# Editing a minibinder against acylphosphatase

The target was acylphosphatase from a Nitrospirota bacterium.

Target sequence: MRSGRRCRRFKSSRPDQIQRRHRLTSTWLPVASLPQPRELVAAEIVVSGDVQGVGYRAFTQRAAKELGLSGWVRNLYDGRVQVEVEGPRAKVEELLARLRRGPSLAEVTDVSVTWKTPTGSAQGFTIF

Starting binder: QPLSPAEVLREVRRAFIEVLNAIIEAKKREGKDVSLVLSLLDAVKSGEISMELVSSMFNHASQLSEEEKERFPDAVNKYEKYLASQ

Predicted complex (target, then binder):
């Protein structure tokens, strides 16, 4: 390990019961790298393009409600749209796919996603 | 005449205080716990406003009336524009 942090020091590739950490053996690595489909996730999503004044916020709320997601959407002063959303990973991914397309009058040029720890407290989906 | 940076920040702080008070009153009418929102109110009154604090306000803002739901993001946009100009 460089600088002594090498797993070689932890070279314990000891396959013990500690499902903790940084093992590459079980399903951990794939699961630890990607949330499970039913895992609750949260995301801040920022959408760029011609996305204000085209029904984007209403489109987002309808999609989120259909998917059972909680959160909110608002217009940013710089012409972008911000979405905060929480729910099952698979449903958040479906919302992202819809947001990348947008309503018919929108032209989406970028969708930026920042994954976050869910709070578990959001209810419903609000337009701001 | 455009507002000075200090005037913008005062307007934003006043708007955030009004919003937080409205959230507190709505929660009280529903018998909900207000302690987290009270701590946000104290922070706005006594300290620096930050985007982290603003994000926390959004977590509680769904309880606002429709008029307040419009006014709150307008104040946030003014604050963000102020930050971009610094």
């Amino acid at each position: 390990m460089r600088s002594g942090r090498r797993c070689r020091r932890f070279k314990s590739s000891r396959p013990d019961q500690i499902q903790r950490r940084h093992r590459l053996t079980s399903t951990w690595l794939p699961v630890a790298s990607l949330p499970q489909p039913r895992e609750l996730v949260a995301a801040e999503i920022v959408v760029s393009g011609d996305v204000q004044g085209v029904g984007y916020r209403a489109f987002t709320q309808r999609a989120a409600k259909e998917l059972g997601l909680s959160g909110w959407v608002r217009n940013l002063y710089d012409g972008r749209v911000q979405v905060e959303v929480e729910g099952p990973r698979a449903k958040v991914e479906e919302l992202l796919a819809r947001l990348r397309r947008g309503p018919s009058l929108a032209e989406v040029t970028d969708v930026s996603v920042t994954w976050k720890t869910p709070t578990g407290s959001a209810q419903g989906f609000t337009i701001f | 005449q455009p507002l000075s940076p200090a005037e913008v920040l005062r307007e934003v702080r006043r708007a955030f205080i009004e919003v937080l008070n409205a959230i507190i009153e709505a929660k009280k009418r529903e018998g909900k716990d207000v302690s987290l929102v009270l701590s946000l109110l104290d922070a706005v009154k006594s300290g620096e406003i930050s985007m982290e604090l603003v994000s926390s306000m959004f977590n509680h803002a769904s309880q606002l009336s429709e008029e307040e739901k419009e006014r709150f993001p307008d104040a946030v946009n003014k604050y963000e524009k102020y930050l971009a100009s610094q």

Every structure and binding verdict here was computed, not measured.

## A61I + E80G

A61I + E80G was predicted to reduce binding sharply relative to the starting design, the current lead. The binder's loop residue Ala61 had rested against the target's Phe128, while Glu80 in helix 4 had formed a salt bridge with the target's Arg74 and leaned on its Tyr77. No reliable pose emerged. Glycine cannot pair with a charge, and isoleucine may have crowded the loop.

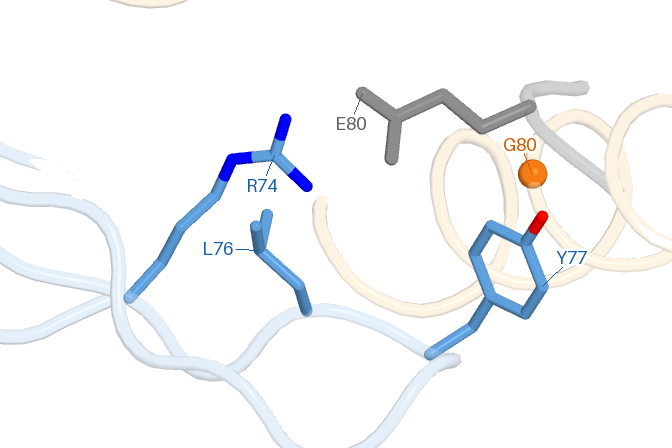
E80G overlaid on the earlier pose near target Arg74, Leu76 and Tyr77, with the old side chain gray, the new one orange and target residues blue. Here and below, any dashes link polar atoms that lie close in one sampled model; the discussion ignores those that don't recur across predictions.

## K69D + K81E

The K69D + K81E variant was modelled to associate far less readily than the current lead. Both lysines sat in the binder's helix 4, Lys69 against the target's Thr126 and Phe128, and Lys81 against its Tyr77. The variant's placement was uncertain. Lysine's long hydrocarbon stem can lie along an aromatic ring, and the shorter acids probably offered less of that surface, besides reversing the charge.

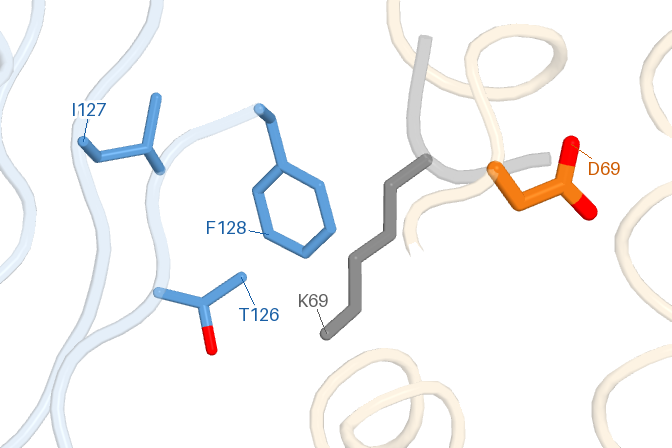
K69D overlaid on the earlier pose near target Thr126, Ile127 and Phe128.

## A61L + S62P + V76I

Applied to the current lead, A61L + S62P + V76I strongly disfavored predicted binding. Beside Ala61, the binder's Ser62 had grazed the target's Thr126 and Phe128, and Val76 in helix 4 had just reached its Arg74. No convincing complex resulted. Leucine and isoleucine added bulk and proline constrained the loop, any of which might have hindered a close approach.

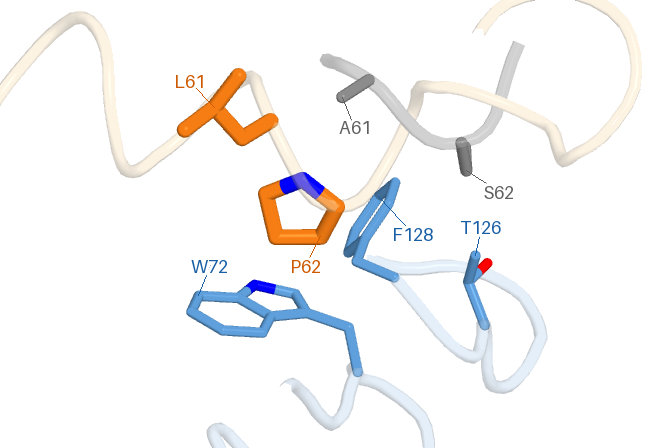
S62P and A61L overlaid on the earlier pose near target Trp72, Thr126 and Phe128.

## F58Y + E80R

Against the current lead, F58Y + E80R ranked far lower for predicted binding. Phe58, in the binder's helix 3, had nestled against the target's Trp72, Arg74 and Phe128. Tyrosine added a polar hydroxyl to that ring, while arginine at position 80 replaced the acidic partner of the target's Arg74 with a like charge. Either could explain the lack of a dependable pose.

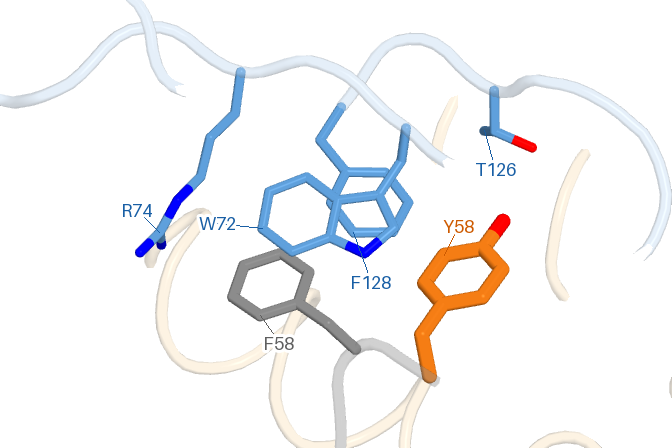
F58Y with target Trp72, Arg74, Thr126 and Phe128.

## P73N + K81M

For P73N + K81M, the prediction was a gain of affinity. Pro73, in the binder's helix 4, had touched only the target's Phe128. Asn73 kept that contact, packed against the target's Arg74, and hydrogen-bonded to both Arg74 and the backbone of Asn75. Met81 lay against the target's Tyr77 as lysine had, and the binder's unedited Phe72 gained a contact with Phe128.

Asparagine's amide can donate and accept hydrogen bonds, which plausibly suited these strand residues, although neither edit was tested alone. This variant became the current lead.

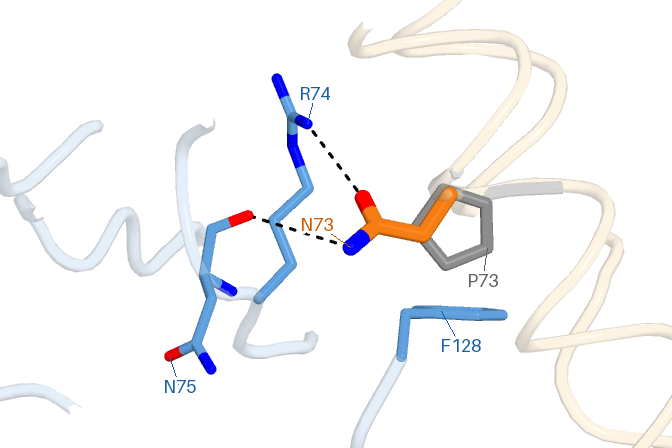
P73N with target Arg74, Asn75 and Phe128.

## A61L + K69E

A61L + K69E was expected to bind much more weakly than the current lead. The binder's Ala61 and Lys69 had both touched the target's Phe128, with Lys69 also reaching Thr126, and the variant found no trustworthy pose. Phe128 ends the target chain as modelled, so its terminal carboxylate might favor a nearby lysine over glutamate. Crowding by leucine was also possible.

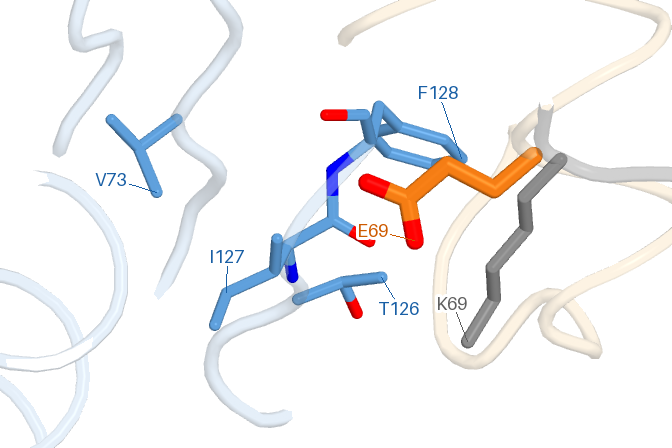
K69E overlaid on the earlier pose near target Val73, Thr126, Ile127 and Phe128.

## F58Q + S62Q

F58Q + S62Q greatly reduced predicted binding. In the current lead, the binder's Phe58 met the target's Trp72, Arg74 and Phe128, and Ser62 sat against its Thr126. The variant could not be placed with confidence. A flexible, polar glutamine was probably a poor substitute for a flat ring at 58, and may have been too long at 62.

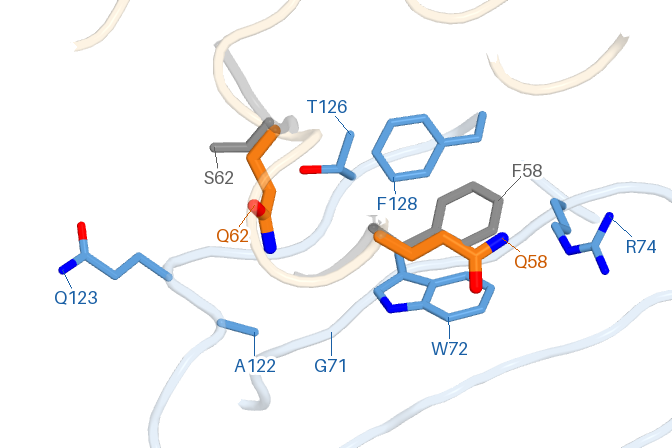
F58Q and S62Q overlaid on the earlier pose near target Trp72, Arg74, Thr126 and Phe128.

## F58W + N59D

With F58W + N59D, the binder was predicted to associate much less readily than the current lead. Next to Phe58 in helix 3, Asn59 had hydrogen-bonded to the target's Trp72 and touched its Ser121. The binding mode became unclear. Tryptophan may have been too large for phenylalanine's space, while aspartate introduced a charge and removed a hydrogen-bond donor.

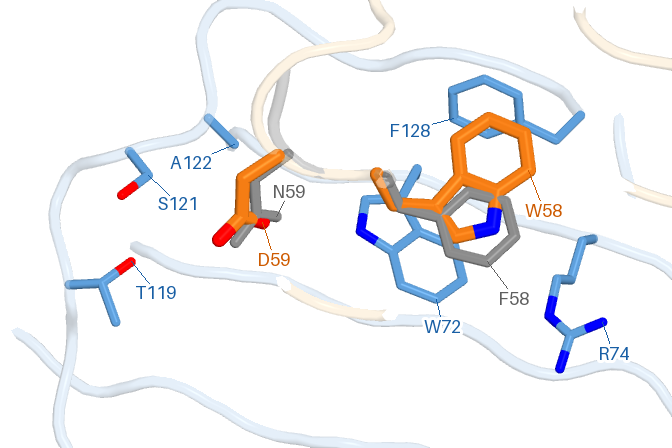
F58W and N59D overlaid on the earlier pose near target Trp72, Arg74, Ser121 and Phe128.

## K69E + N77L + M81Y

In the model, K69E + N77L + M81Y heavily disfavored binding. The binder's Asn77, in helix 4, had hydrogen-bonded to the target's Arg74 and the backbone of its Tyr77, and both Asn77 and Met81 had packed against that tyrosine. No credible pose remained. Leucine's side chain cannot make those bonds, but the charge reversal at 69 or the stiffer ring at 81 could also have contributed.

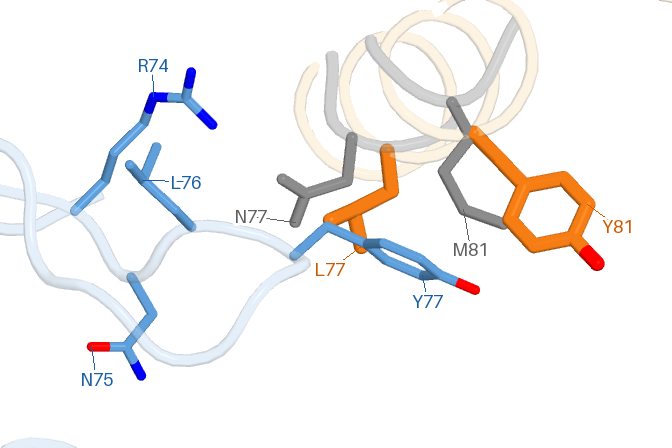
N77L and M81Y with target Arg74, Asn75, Leu76 and Tyr77.

## K69G + N73L

K69G + N73L ranked well below the current lead in predicted binding. The binder's Gly69 made no lasting contact where lysine had touched the target's Thr126 and Phe128. Leu73 still met Phe128 but lost asparagine's interactions with the target's Arg74 and Asn75.

Three unedited binder residues also lost contacts: Phe72 its packing with the target's Phe128, Asn77 its hydrogen bond to Arg74, and Glu80 its packing with Tyr77. This suggested that the contacts along helix 4 supported one another.

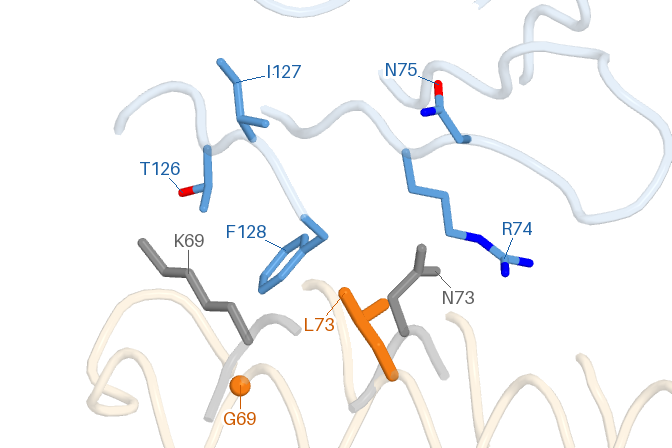
N73L and K69G with target Arg74, Asn75, Thr126 and Phe128.

## S50T + A61G

The computed outcome for S50T + A61G was higher affinity. The binder's loop position 50 had no persistent target contact as serine or threonine, and Gly61 only brushed the target's Phe128, where alanine had packed against it. The contacts did not explain the gain, though glycine might have let the loop settle more comfortably. Both edits passed into the current lead.

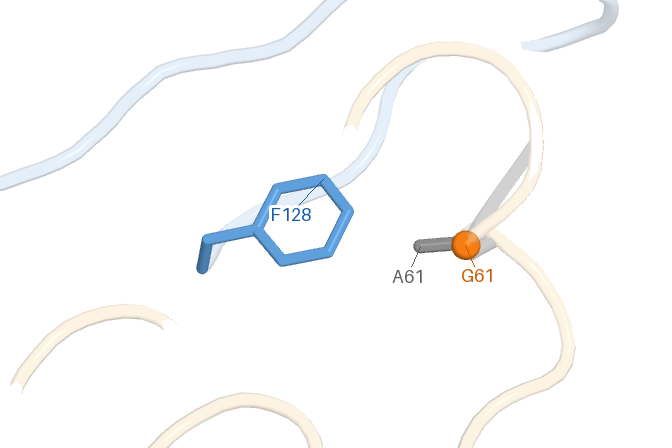
A61G with target Phe128.

## K69L + M81E

K69L + M81E was predicted to bind far more weakly than the current lead. The binder's Lys69 had lain against the target's Thr126 and Phe128, and Met81 against its Tyr77, but the variant had no well-defined pose. Leucine kept hydrocarbon at 69 without lysine's reach or charge. Glutamate put an acid where lysine and methionine had both worked, perhaps because their long chains suited the ring.

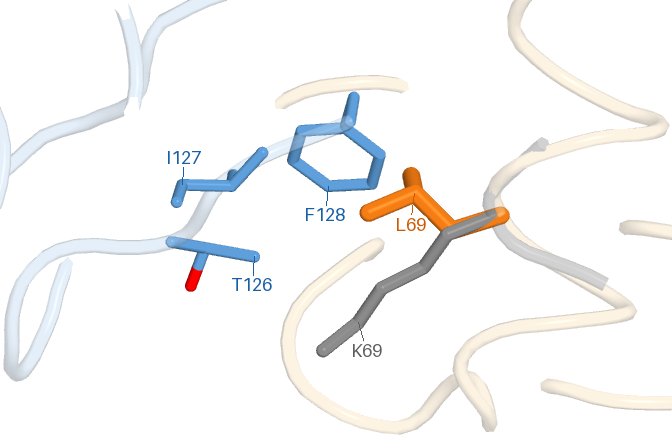
K69L overlaid on the earlier pose near target Thr126, Ile127 and Phe128.

## F58Y + F72Q

F58Y + F72Q caused a steep fall in predicted binding. The binder's Phe58 and Phe72 had both pressed against the target's Phe128, from helices 3 and 4 respectively. The variant's position on the target was unresolved. Adding a hydroxyl to one ring and replacing the other with an amide probably disrupted this nonpolar cluster.

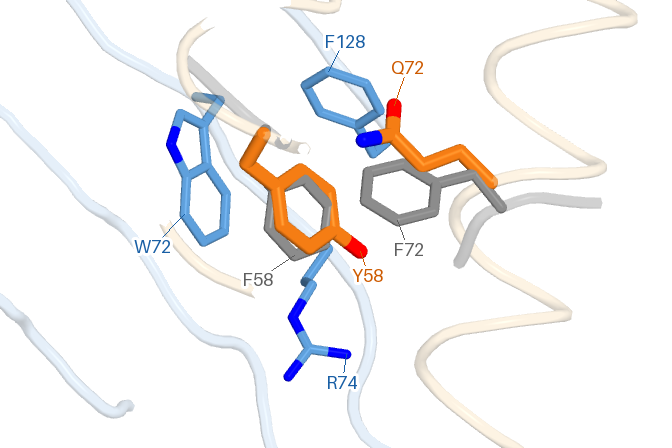
F58Y and F72Q overlaid on the earlier pose near target Trp72, Arg74 and Phe128.

## V34I + S62G + V76A

The V34I + S62G + V76A variant was modelled to associate more readily than the current lead. The binder's loop position 34 had no stable target contact before or after. Gly62 skimmed the target's Thr126 and Phe128, and Ala76 skimmed its Arg74, much as their predecessors had.

The contacts offered no clear explanation. Smaller residues may have eased the fit, and alanine favors a helix more than valine does. All three edits were carried into the current lead.

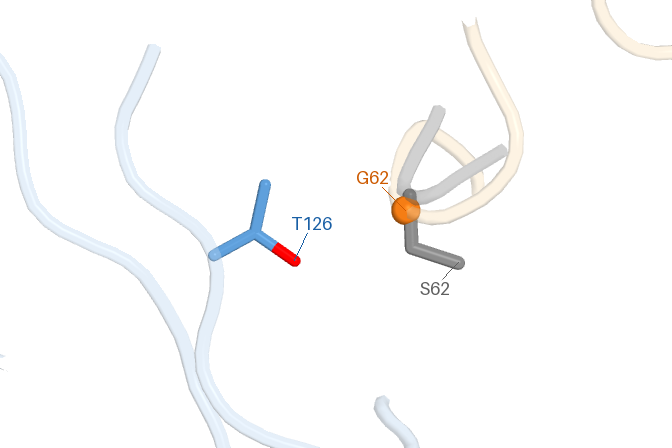
S62G with target Thr126.

## F72W + A84M

Added to the current lead, F72W + A84M was strongly unfavorable for predicted binding. In the binder's helix 4, Phe72 had rested on the target's Phe128 and Ala84 had lightly touched its Tyr77. No reliable arrangement was found. Both replacements were larger, so crowding was a plausible cause.

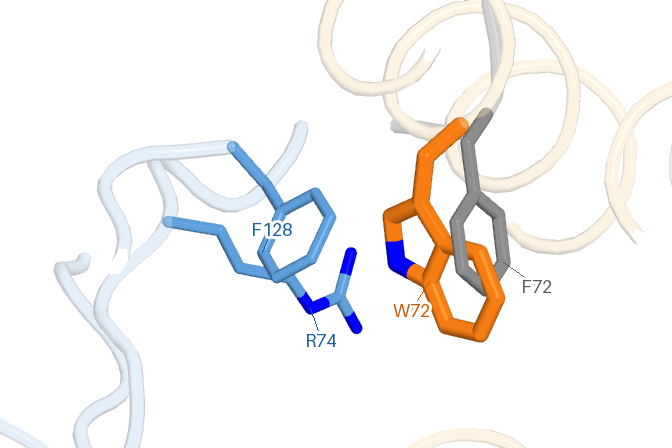
F72W overlaid on the earlier pose near target Arg74 and Phe128.

## F58L + L64I

Compared with the current lead, F58L + L64I placed far lower for predicted binding. The binder's loop residue Leu64 had made no regular target contact, whereas Phe58 had engaged the target's Trp72, Arg74 and Phe128. The resulting pose was doubtful. Leucine preserved nonpolar character at 58 but lacked a flat aromatic face, a likely cost, although isoleucine could also have disturbed the loop.

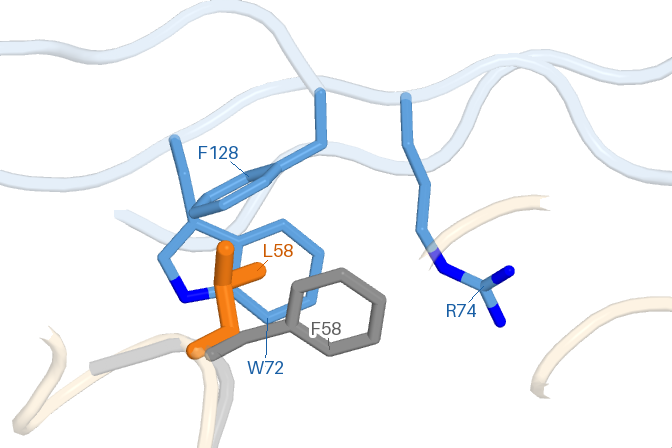
F58L overlaid on the earlier pose near target Trp72, Arg74 and Phe128.

## G61T + E80T

For G61T + E80T, the prediction was a large loss of affinity. The binder's Gly61 had barely reached the target's Phe128, while Glu80 had paired with its Arg74 and lain against its Tyr77. The variant had no dependable placement. Threonine was probably too bulky at 61, too short and uncharged at 80, or both.

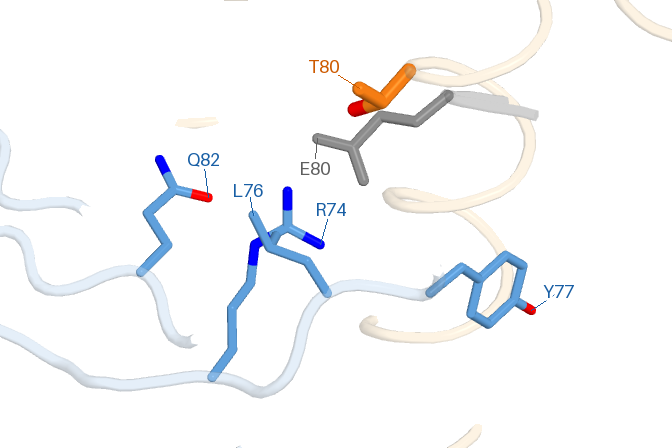
E80T with target Arg74, Leu76, Tyr77 and Gln82.

## The overall best design

The best design combined V34I + S50T + A61G + S62G + P73N + V76A + K81M. Its predicted binding far surpassed that of the start, and its interface was modelled with confidence.

Final binder: QPLSPAEVLREVRRAFIEVLNAIIEAKKREGKDISLVLSLLDAVKSGEITMELVSSMFNHGGQLSEEEKERFNDAANKYEMYLASQ

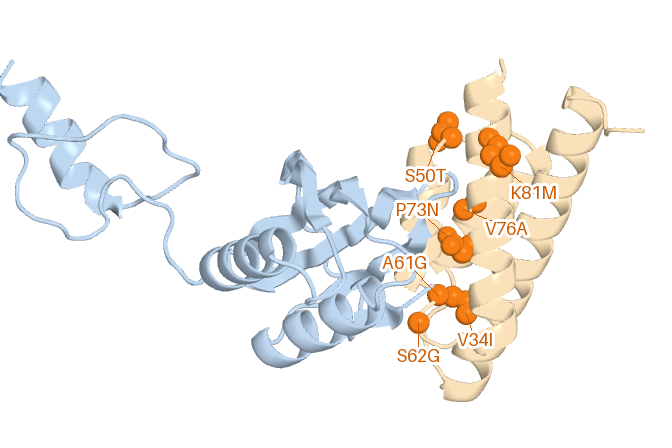
The whole final complex, with the target pale blue, the binder pale orange and side chains that differ from the start as orange spheres.

## What this target wants from a binder

Because edits always came in groups, preferences at single positions remained inferences. The predictions favored phenylalanine at binder position 58, against the target's Trp72, Arg74 and Phe128. Every variant with tyrosine, tryptophan, leucine or glutamine there fared much worse. The binder's Phe72 and long, positive Lys69 completed the packing around Phe128.

Polar contacts called for amides and an acid. The binder's Asn73 hydrogen-bonded to the target's Arg74 and Asn75 backbone, and Asn77 to the backbone of the target's Asn75 and Tyr77. The binder's Glu80 supplied the salt bridge to Arg74, and a long, flexible residue such as Met81 covered Tyr77. From helix 3, Ser55 and Asn59 hydrogen-bonded to the target's Glu84 and Trp72, respectively.

The predictions also favored small residues at binder positions 61, 62 and 76. They argued against added bulk there, acids at 69 or 81, leucine in place of the asparagines at 73 and 77, and loss of the negative charge at 80.